User: My target is a bacterial PepSY domain-containing protein, and I have a 68-residue minibinder against it. What does the site look like?

Target sequence: MRLVWLVIAMWGMMGAASAQSATAALQNCLPPREMQEAVASKGVVAPAMAVMTARRQVPNADVVRANLCRSSDTLVYVIMALQKDGRIVQVMIDGSTGRVKSVH

Starting binder sequence: SKREMEIRILLHIDRANQITDPMIRRIERIKRSGDRRGRREFTRRIRRVMEGHYRELMRLQRELDALG

Computed backbone of the complex, before any changes:
């Protein structure tokens, strides 16, 4: 019965994998169909409005990625903008209100 | 129709994400290499592409607004 020892060894490797999974928390984003339903139902502000809001928040940057993602019980636009110096800024926008939640 | 325009906008955003994902990964590799000129040149290239995507997004949004 050596299955117990294999489980212990896998625990050590799972620590690194778990860290990568946590940094990929943005993978909780809606696929296109679910995003379409959220927009159609007026559950979130229009995606173009979110992109414009993010662009206003980070002047002289270009939006390079826009996703609608789940955060607890709410939907949040996660928008990444590229500055002239090559820095990526992440703008989090509340889907229901269109207000900026955070900028990283 | 409005629904068709909403779908076109969402497809445009999804396509833009797919195009930029490998470019974002490449800019991060260039940053790690310390090549500051290469970083600025590649950043400028990405930004030109994304300006085009932004203009198309705004055009599609104007068409949607005109429907309603």
């Amino acid at each position: 019965m050596r299955l117990v020892w294999l489980v212990i060894a896998m625990w050590g490797m799972m620590g690194a994998a778990s860290a990568q999974s946590a940094t990929a928390a943005l993978q909780n984003c809606l696929p296109p169909r679910e995003m379409q339903e959220a927009v159609a139902s007026k559950g979130v502000v229009a995606p173009a409005m979110a992109v414009m809001t993010a662009r206003r928040q980070v002047p002289n940057a270009d939006v390079v990625r826009a996703n609608l993602c789940r955060s607890s019980d709410t939907l949040v636009y996660v928008i990444m903008a590229l500055q002239k110096d090559g820095r990526i800024v992440q703008v989090m926008i509340d889907g229901s209100t269109g207000r900026v939640k955070s900028v990283h | 129709s409005k629904r068709e325009m909403e779908i076109r906008i969402l497809l445009h955003i999804d396509r833009a994400n797919q195009i930029t994902d490998p470019m974002i990964r490449r800019i991060e590799r260039i940053k790690r290499s310390g090549d500051r000129r290469g970083r600025r040149e590649f950043t400028r290239r990405i930004r030109r592409v994304m300006e085009g995507h932004y203009r198309e997004l705004m055009r599609l949004q104007r068409e949607l607004d005109a429907l309603g």

Model: The binder's two helices lie across a mixed surface. The target's helices contribute Met35, Gln36, Pro47, Val51 and Arg55, its strands present the stretch from Asp62 to Asn67 along with Leu82, and its loops add Asn60, Lys84 and Asp85. All structures and binding outcomes here are computational estimates, and none has been measured.

User: What happens if the starting design takes Asn17Glu and Gln61Leu together?

Model: Predicted binding is greatly reduced. Binder Asn17, on helix 1, rests against target Arg65 and hydrogen-bonds to the backbone of Ala66, while binder Gln61, on helix 2, meets target Ala48. The candidate cannot be placed reliably on the target, so its new contacts are unknown. Losing asparagine's hydrogen-bond donor could matter, but the two mutations cannot be separated. The starting design remains the current lead.

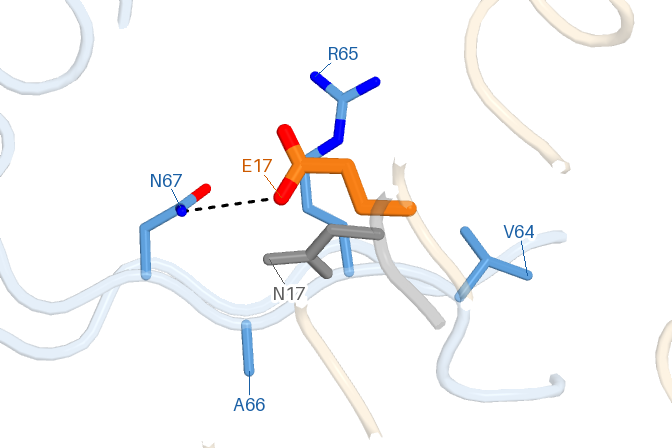
Asn17Glu is shown near target Val64, Arg65, Ala66 and Asn67, with the old side chain gray, the new one orange and target residues blue. Each close-up shows one of several predicted models, with close polar atoms joined by dashes; the text counts only contacts that most of the models share.

User: How does Ile13Phe fare?

Model: It ranks far lower and is dropped. Ile13 on binder helix 1 sits against target Pro47, and with phenylalanine there is no dependable bound arrangement to inspect. Both side chains are hydrophobic, so the larger, rigid ring may simply not fit.

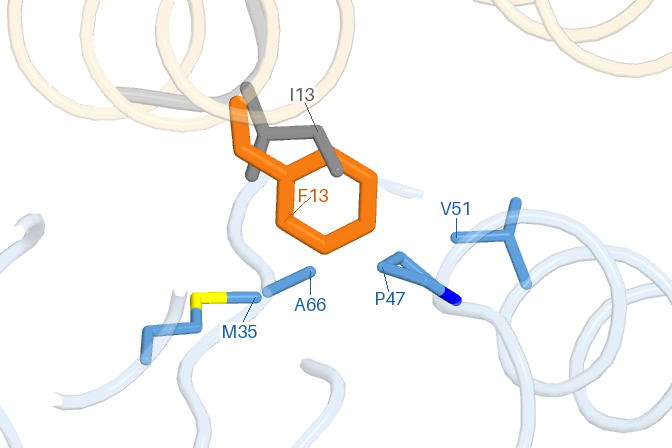
Ile13Phe is shown with target Met35, Pro47, Val51 and Ala66.

User: What about Tyr54Leu on helix 2?

Model: The modelled interaction gets weaker, so tyrosine stays. Binder Tyr54 lies against both Val51 and Arg55 of the target, whereas leucine reaches only Arg55. Binder Thr43 also loses target Gly86, and binder Arg47 no longer rests on target Lys84. The broad aromatic ring probably covers this helical patch better than a shorter side chain can.

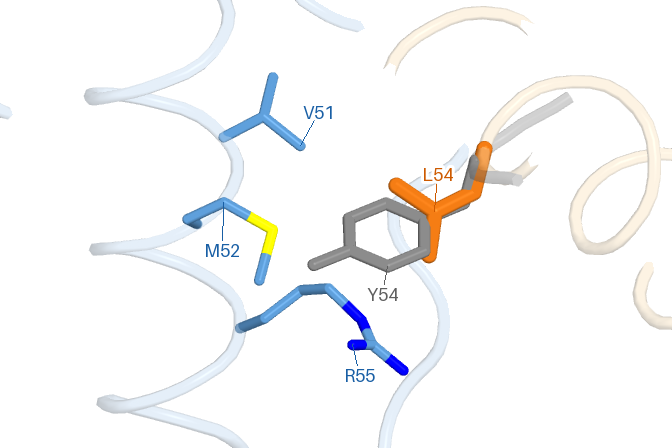
Tyr54Leu appears beside target Val51, Met52 and Arg55.

User: What does reversing a charge with Glu51Arg do?

Model: The modelled interface improves, and this candidate becomes the current lead. Glu51 on binder helix 2 forms a salt bridge with target Arg55, but also sits near the negative charge of target Asp62. Arginine gives up that bridge to lie against Asp62 and pair with it instead. Binder Ile27 gains contact with target Leu82 as well. Turning repulsion at Asp62 into attraction is the likely benefit.

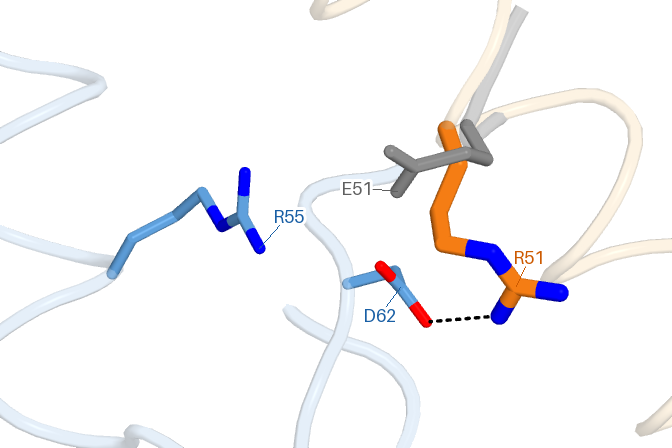
Glu51Arg is drawn with target Arg55 and Asp62.

User: And a hydrophobic residue there, Arg51Leu?

Model: That is predicted to weaken binding sharply. Leucine cannot form the salt bridge to target Asp62 and only grazes Arg55. Binder Ile24 picks up target Arg65, but binder Ile27 loses target Leu82, and binder Arg47 sits near the like charge of target Lys84. The missing charge pair probably explains much of the drop, and Arg51 is kept.

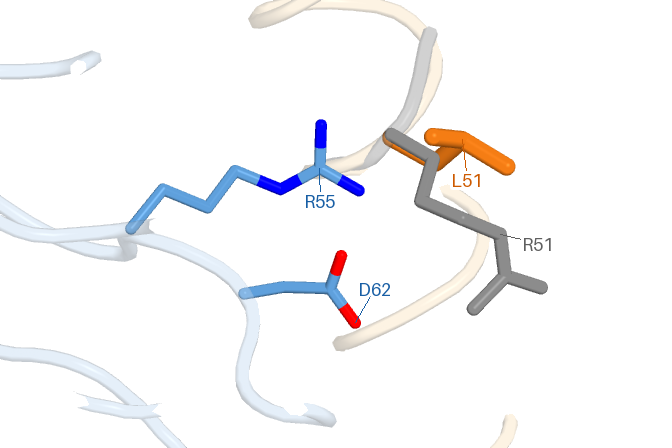
Arg51Leu is drawn with target Arg55 and Asp62.

User: Does Glu6Gln change anything?

Model: Predicted binding is essentially unchanged. Either side chain at this helix 1 position merely brushes target Ala40, which suggests its charge matters little. A contact appears between binder Met58 and target Met52 without a clear benefit, so the current lead keeps Glu6.

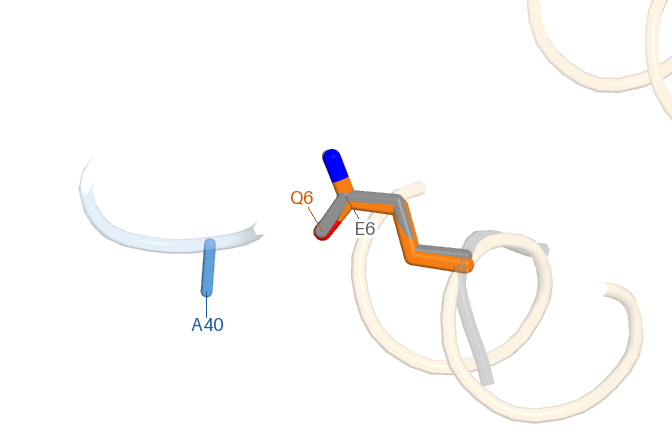
Glu6Gln appears next to target Ala40.

User: How about Thr43Lys?

Model: The modelled interface deteriorates badly, and Thr43 stays. This threonine on binder helix 2 nestles among target Leu82, Lys84 and Gly86, while lysine offers just a hydrogen bond to the Lys84 backbone. Binder Arg47 also loses its hydrogen bond to target Asn60 and its packing against Leu82, and binder Arg51 fits less closely against target Asp62. New contacts on the target's helices do not compensate. A long, charged side chain seems to unsettle this part of the site.

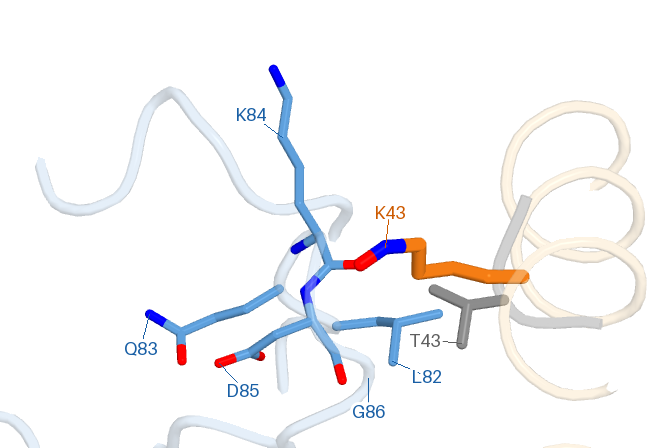
Thr43Lys is shown with the target segment from Leu82 to Gly86.

User: What if Ile13Leu is combined with Ala16Leu?

Model: The pair ranks far below the current lead, and neither is kept. On binder helix 1, Leu13 retains the contact with target Pro47, and Leu16 reaches target Val64 and Arg65, where alanine only skims Val64. These contacts do not explain the loss, and either mutation could be responsible. Touching more of the target does not guarantee better predicted binding.

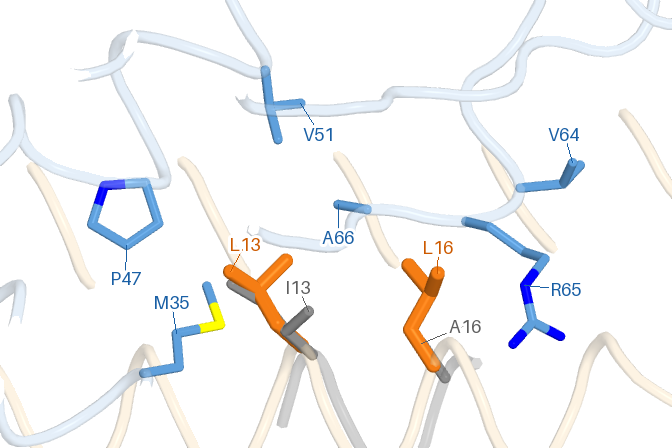
Ile13Leu and Ala16Leu are shown with target residues including Pro47, Val64 and Arg65.

User: Back at binder position 51, what does Arg51Val give?

Model: The modelled interaction gets much weaker, so arginine remains. Valine makes no lasting contact with the target, and the salt bridge to Asp62 disappears. Binder Ile27 and Arg47 both lose their packing against target Leu82, although contacts form elsewhere. As with leucine, a nonpolar side chain appears poorly suited to a position facing charged residues.

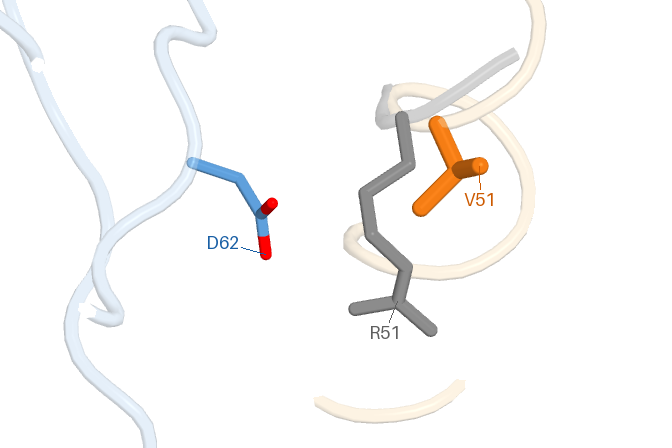
Arg51Val is drawn alongside target Asp62.

User: How do Ile24Leu and Arg39His perform together?

Model: Predicted binding is improved, and both mutations enter the current lead. On binder helix 1, Leu24 lies against target Val64, as isoleucine does. On helix 2, His39 settles against target Gly86, replacing arginine's hydrogen bond to the backbone of target Asp85. Binder Thr43 loses contact with target Lys84, as does binder Met58 with target Ala48. A better shape match is plausible, but the contacts give no clear reason, and neither mutation can be credited alone.

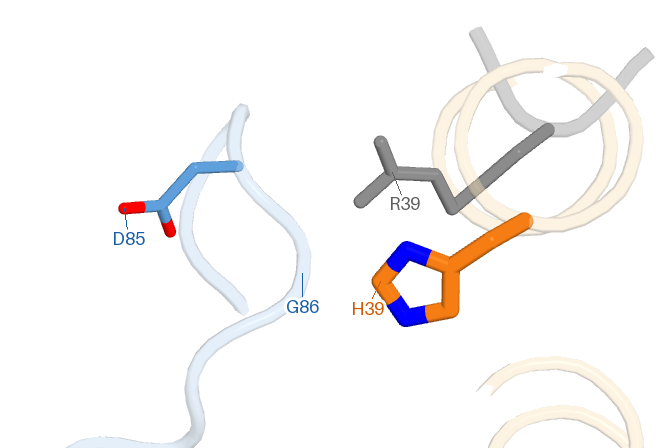
Arg39His appears with target Asp85 and Gly86.

User: What is the result of Arg32Trp with Arg47Glu?

Model: This candidate is predicted to weaken binding severely and is set aside. Binder position 32 has no consistent target contact with either residue. Binder Arg47, by contrast, forms a salt bridge with target Asp62, hydrogen-bonds to the backbones of Asn60 and Leu82, and lies along Gln83 and Lys84. Glutamate loses all of this and puts a negative charge near Asp62, while binder Thr43 and Arg51 lose some packing too. The charge reversal is the likelier cause, though it is not tested alone.

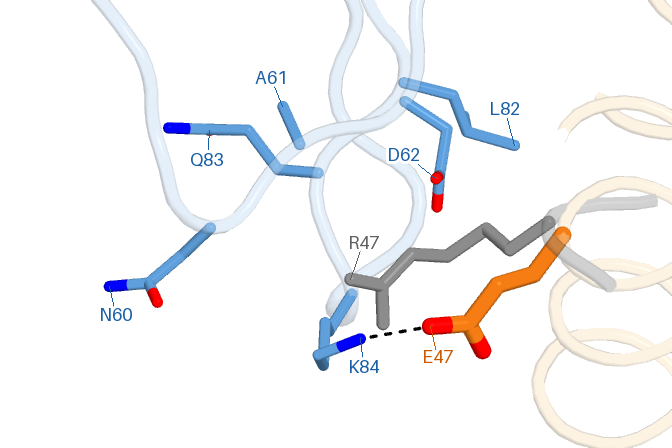
Arg47Glu is shown among target Asn60, Ala61, Asp62, Leu82, Gln83 and Lys84.

User: What about trimming a side chain with Met50Ala?

Model: The modelled interaction gets stronger, making this the current lead. Met50 on binder helix 2 presses against target Val63 and Val64, whereas alanine only lightly meets those residues and Asp62. No new close contact accounts for the gain. Methionine may be too bulky here, with small, helix-friendly alanine letting the binder sit more comfortably over the strand.

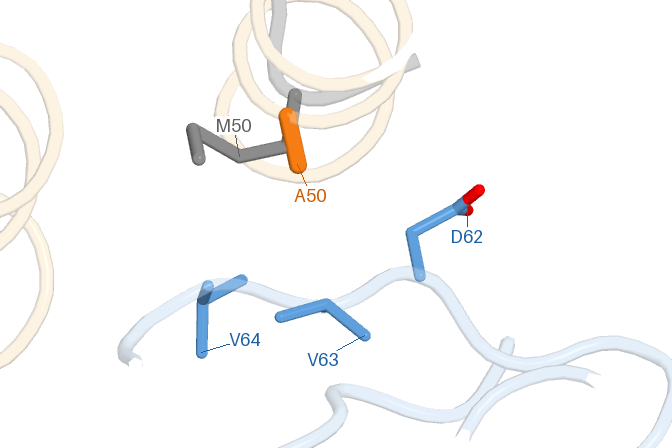
Met50Ala is drawn with target Asp62, Val63 and Val64.

User: Where does Ile7Arg rank?

Model: It ranks about level with the current lead, which keeps Ile7. Both side chains reach from binder helix 1 to target Gln36, so arginine's hydrocarbon stem may stand in for isoleucine, with its charge adding nothing evident.

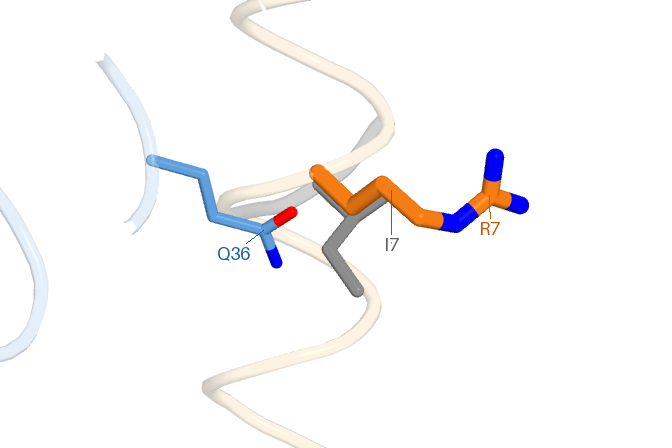
Ile7Arg appears beside target Gln36.

User: And Gln61Arg?

Model: The modelled interface holds steady, and the mutation is not carried forward. Arginine keeps glutamine's contact with target Ala48 and extends to Met52. Elsewhere, binder Leu10 gains target Val39 and Pro47, while binder Ile13 loses Pro47. These shifts seem to rearrange the packing without a net benefit.

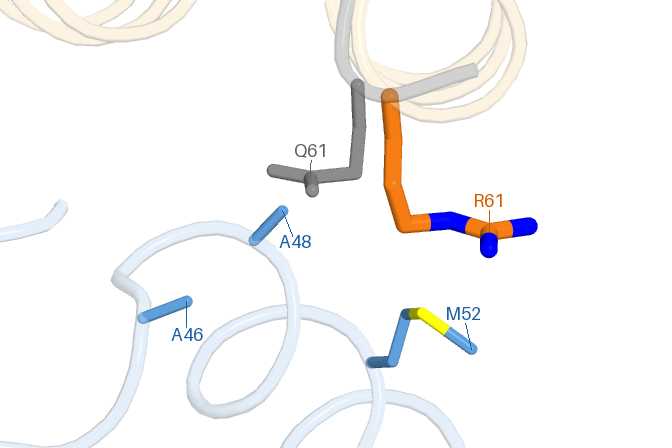
Gln61Arg is shown with target Ala46, Ala48 and Met52.

User: What follows from Arg3Glu?

Model: Predicted binding stays about the same, and Arg3 is retained. Near the start of binder helix 1, arginine touches target Gln36, while glutamate finds no regular partner. That peripheral contact apparently contributes little, since even a charge reversal is tolerated.

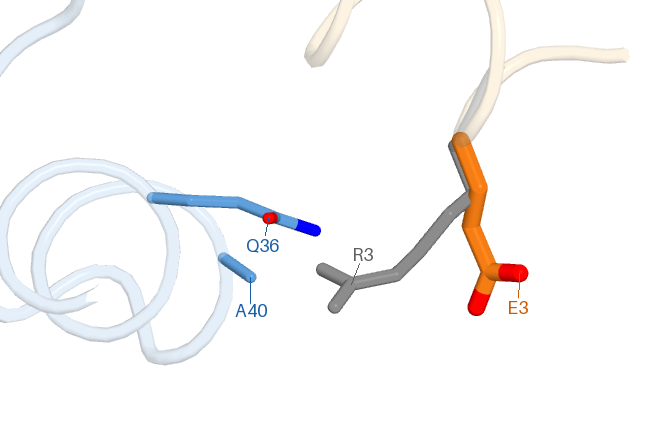
Arg3Glu is drawn near target Gln36 and Ala40.

User: How does Arg47Asp do when paired with Ala50Met?

Model: The modelled interface deteriorates steeply, so the current lead stands. Binder Asp47 forms a salt bridge with target Lys84, but lacks arginine's backbone hydrogen bonds and sits against the like charge of target Asp62. Binder Arg51 loses its own bridge to Asp62 and ends up near the positive Lys84. Binder Met50 brings back bulk against target Asp62 and Val64. Methionine already ranks below alanine there, so both mutations may contribute.

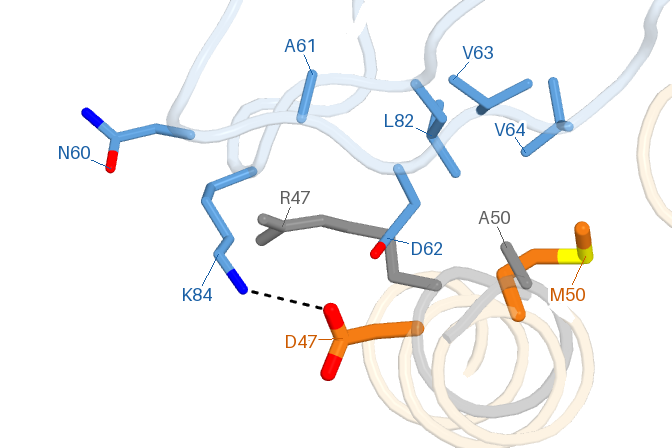
Arg47Asp and Ala50Met appear with target residues including Asn60, Asp62, Val64 and Lys84.

User: What about Ile7Arg together with Ile27Leu?

Model: The modelled interaction is about as strong as before, and neither mutation is adopted. Binder Arg7 again preserves the contact with target Gln36. On the same helix, Leu27 reaches target Leu82, whereas Ile27 has no stable target contact in the current lead. The added hydrophobic contact brings no evident advantage in this pairing.

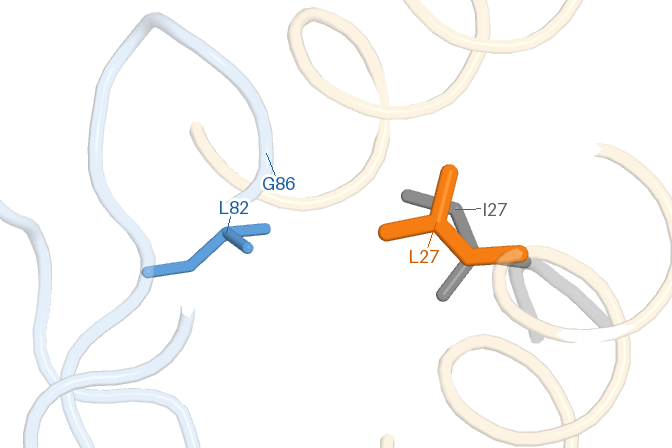
Ile27Leu is shown with target Leu82 and Gly86.

User: Which design ranks highest overall?

Model: The best candidate carries Ile24Leu, Arg39His, Met50Ala and Glu51Arg. It ranks far higher than the starting design, and its interface is predicted with confidence.

Final binder sequence: SKREMEIRILLHIDRANQITDPMLRRIERIKRSGDRRGHREFTRRIRRVARGHYRELMRLQRELDALG

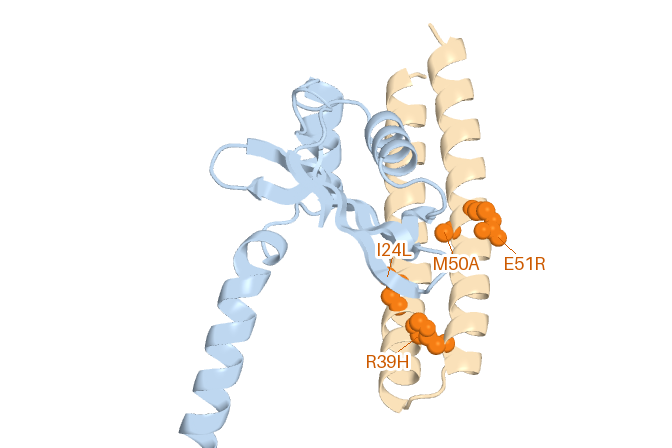
The whole final complex is shown with the target pale blue, the binder pale orange and side chains that differ from the start as orange spheres.

User: So what does this target want from a binder?

Model: The predictions favor long, positive side chains facing target Asp62. Binder Arg47 and Arg51 both pair with it, and Arg47 also hydrogen-bonds to the target backbone. Nearby, they favor compact residues, with threonine at binder position 43 and alanine at 50. Toward the target's helices, they prefer an aromatic tyrosine at binder position 54 and isoleucine at 13.

Binder Leu24 and His39 are favored as a pair. The best design also keeps binder Asn17, Thr20 and Asp21 as polar partners for the target strand from Val64 to Ala66, although their individual contributions are untested. Binder positions 3, 6, 7 and 27 tolerate the mutations tried, and 61 accepts arginine.

The predictions argue against leucine or valine at binder position 51, lysine at 43, phenylalanine at 13, methionine at 50 and leucine at 54. Acidic residues at 47 also look unfavorable, as, less certainly, do Glu17 and Leu16, though all appear only in paired mutations. Across these candidates, matching charge and side-chain size to the site seems to matter more for predicted binding than adding contacts.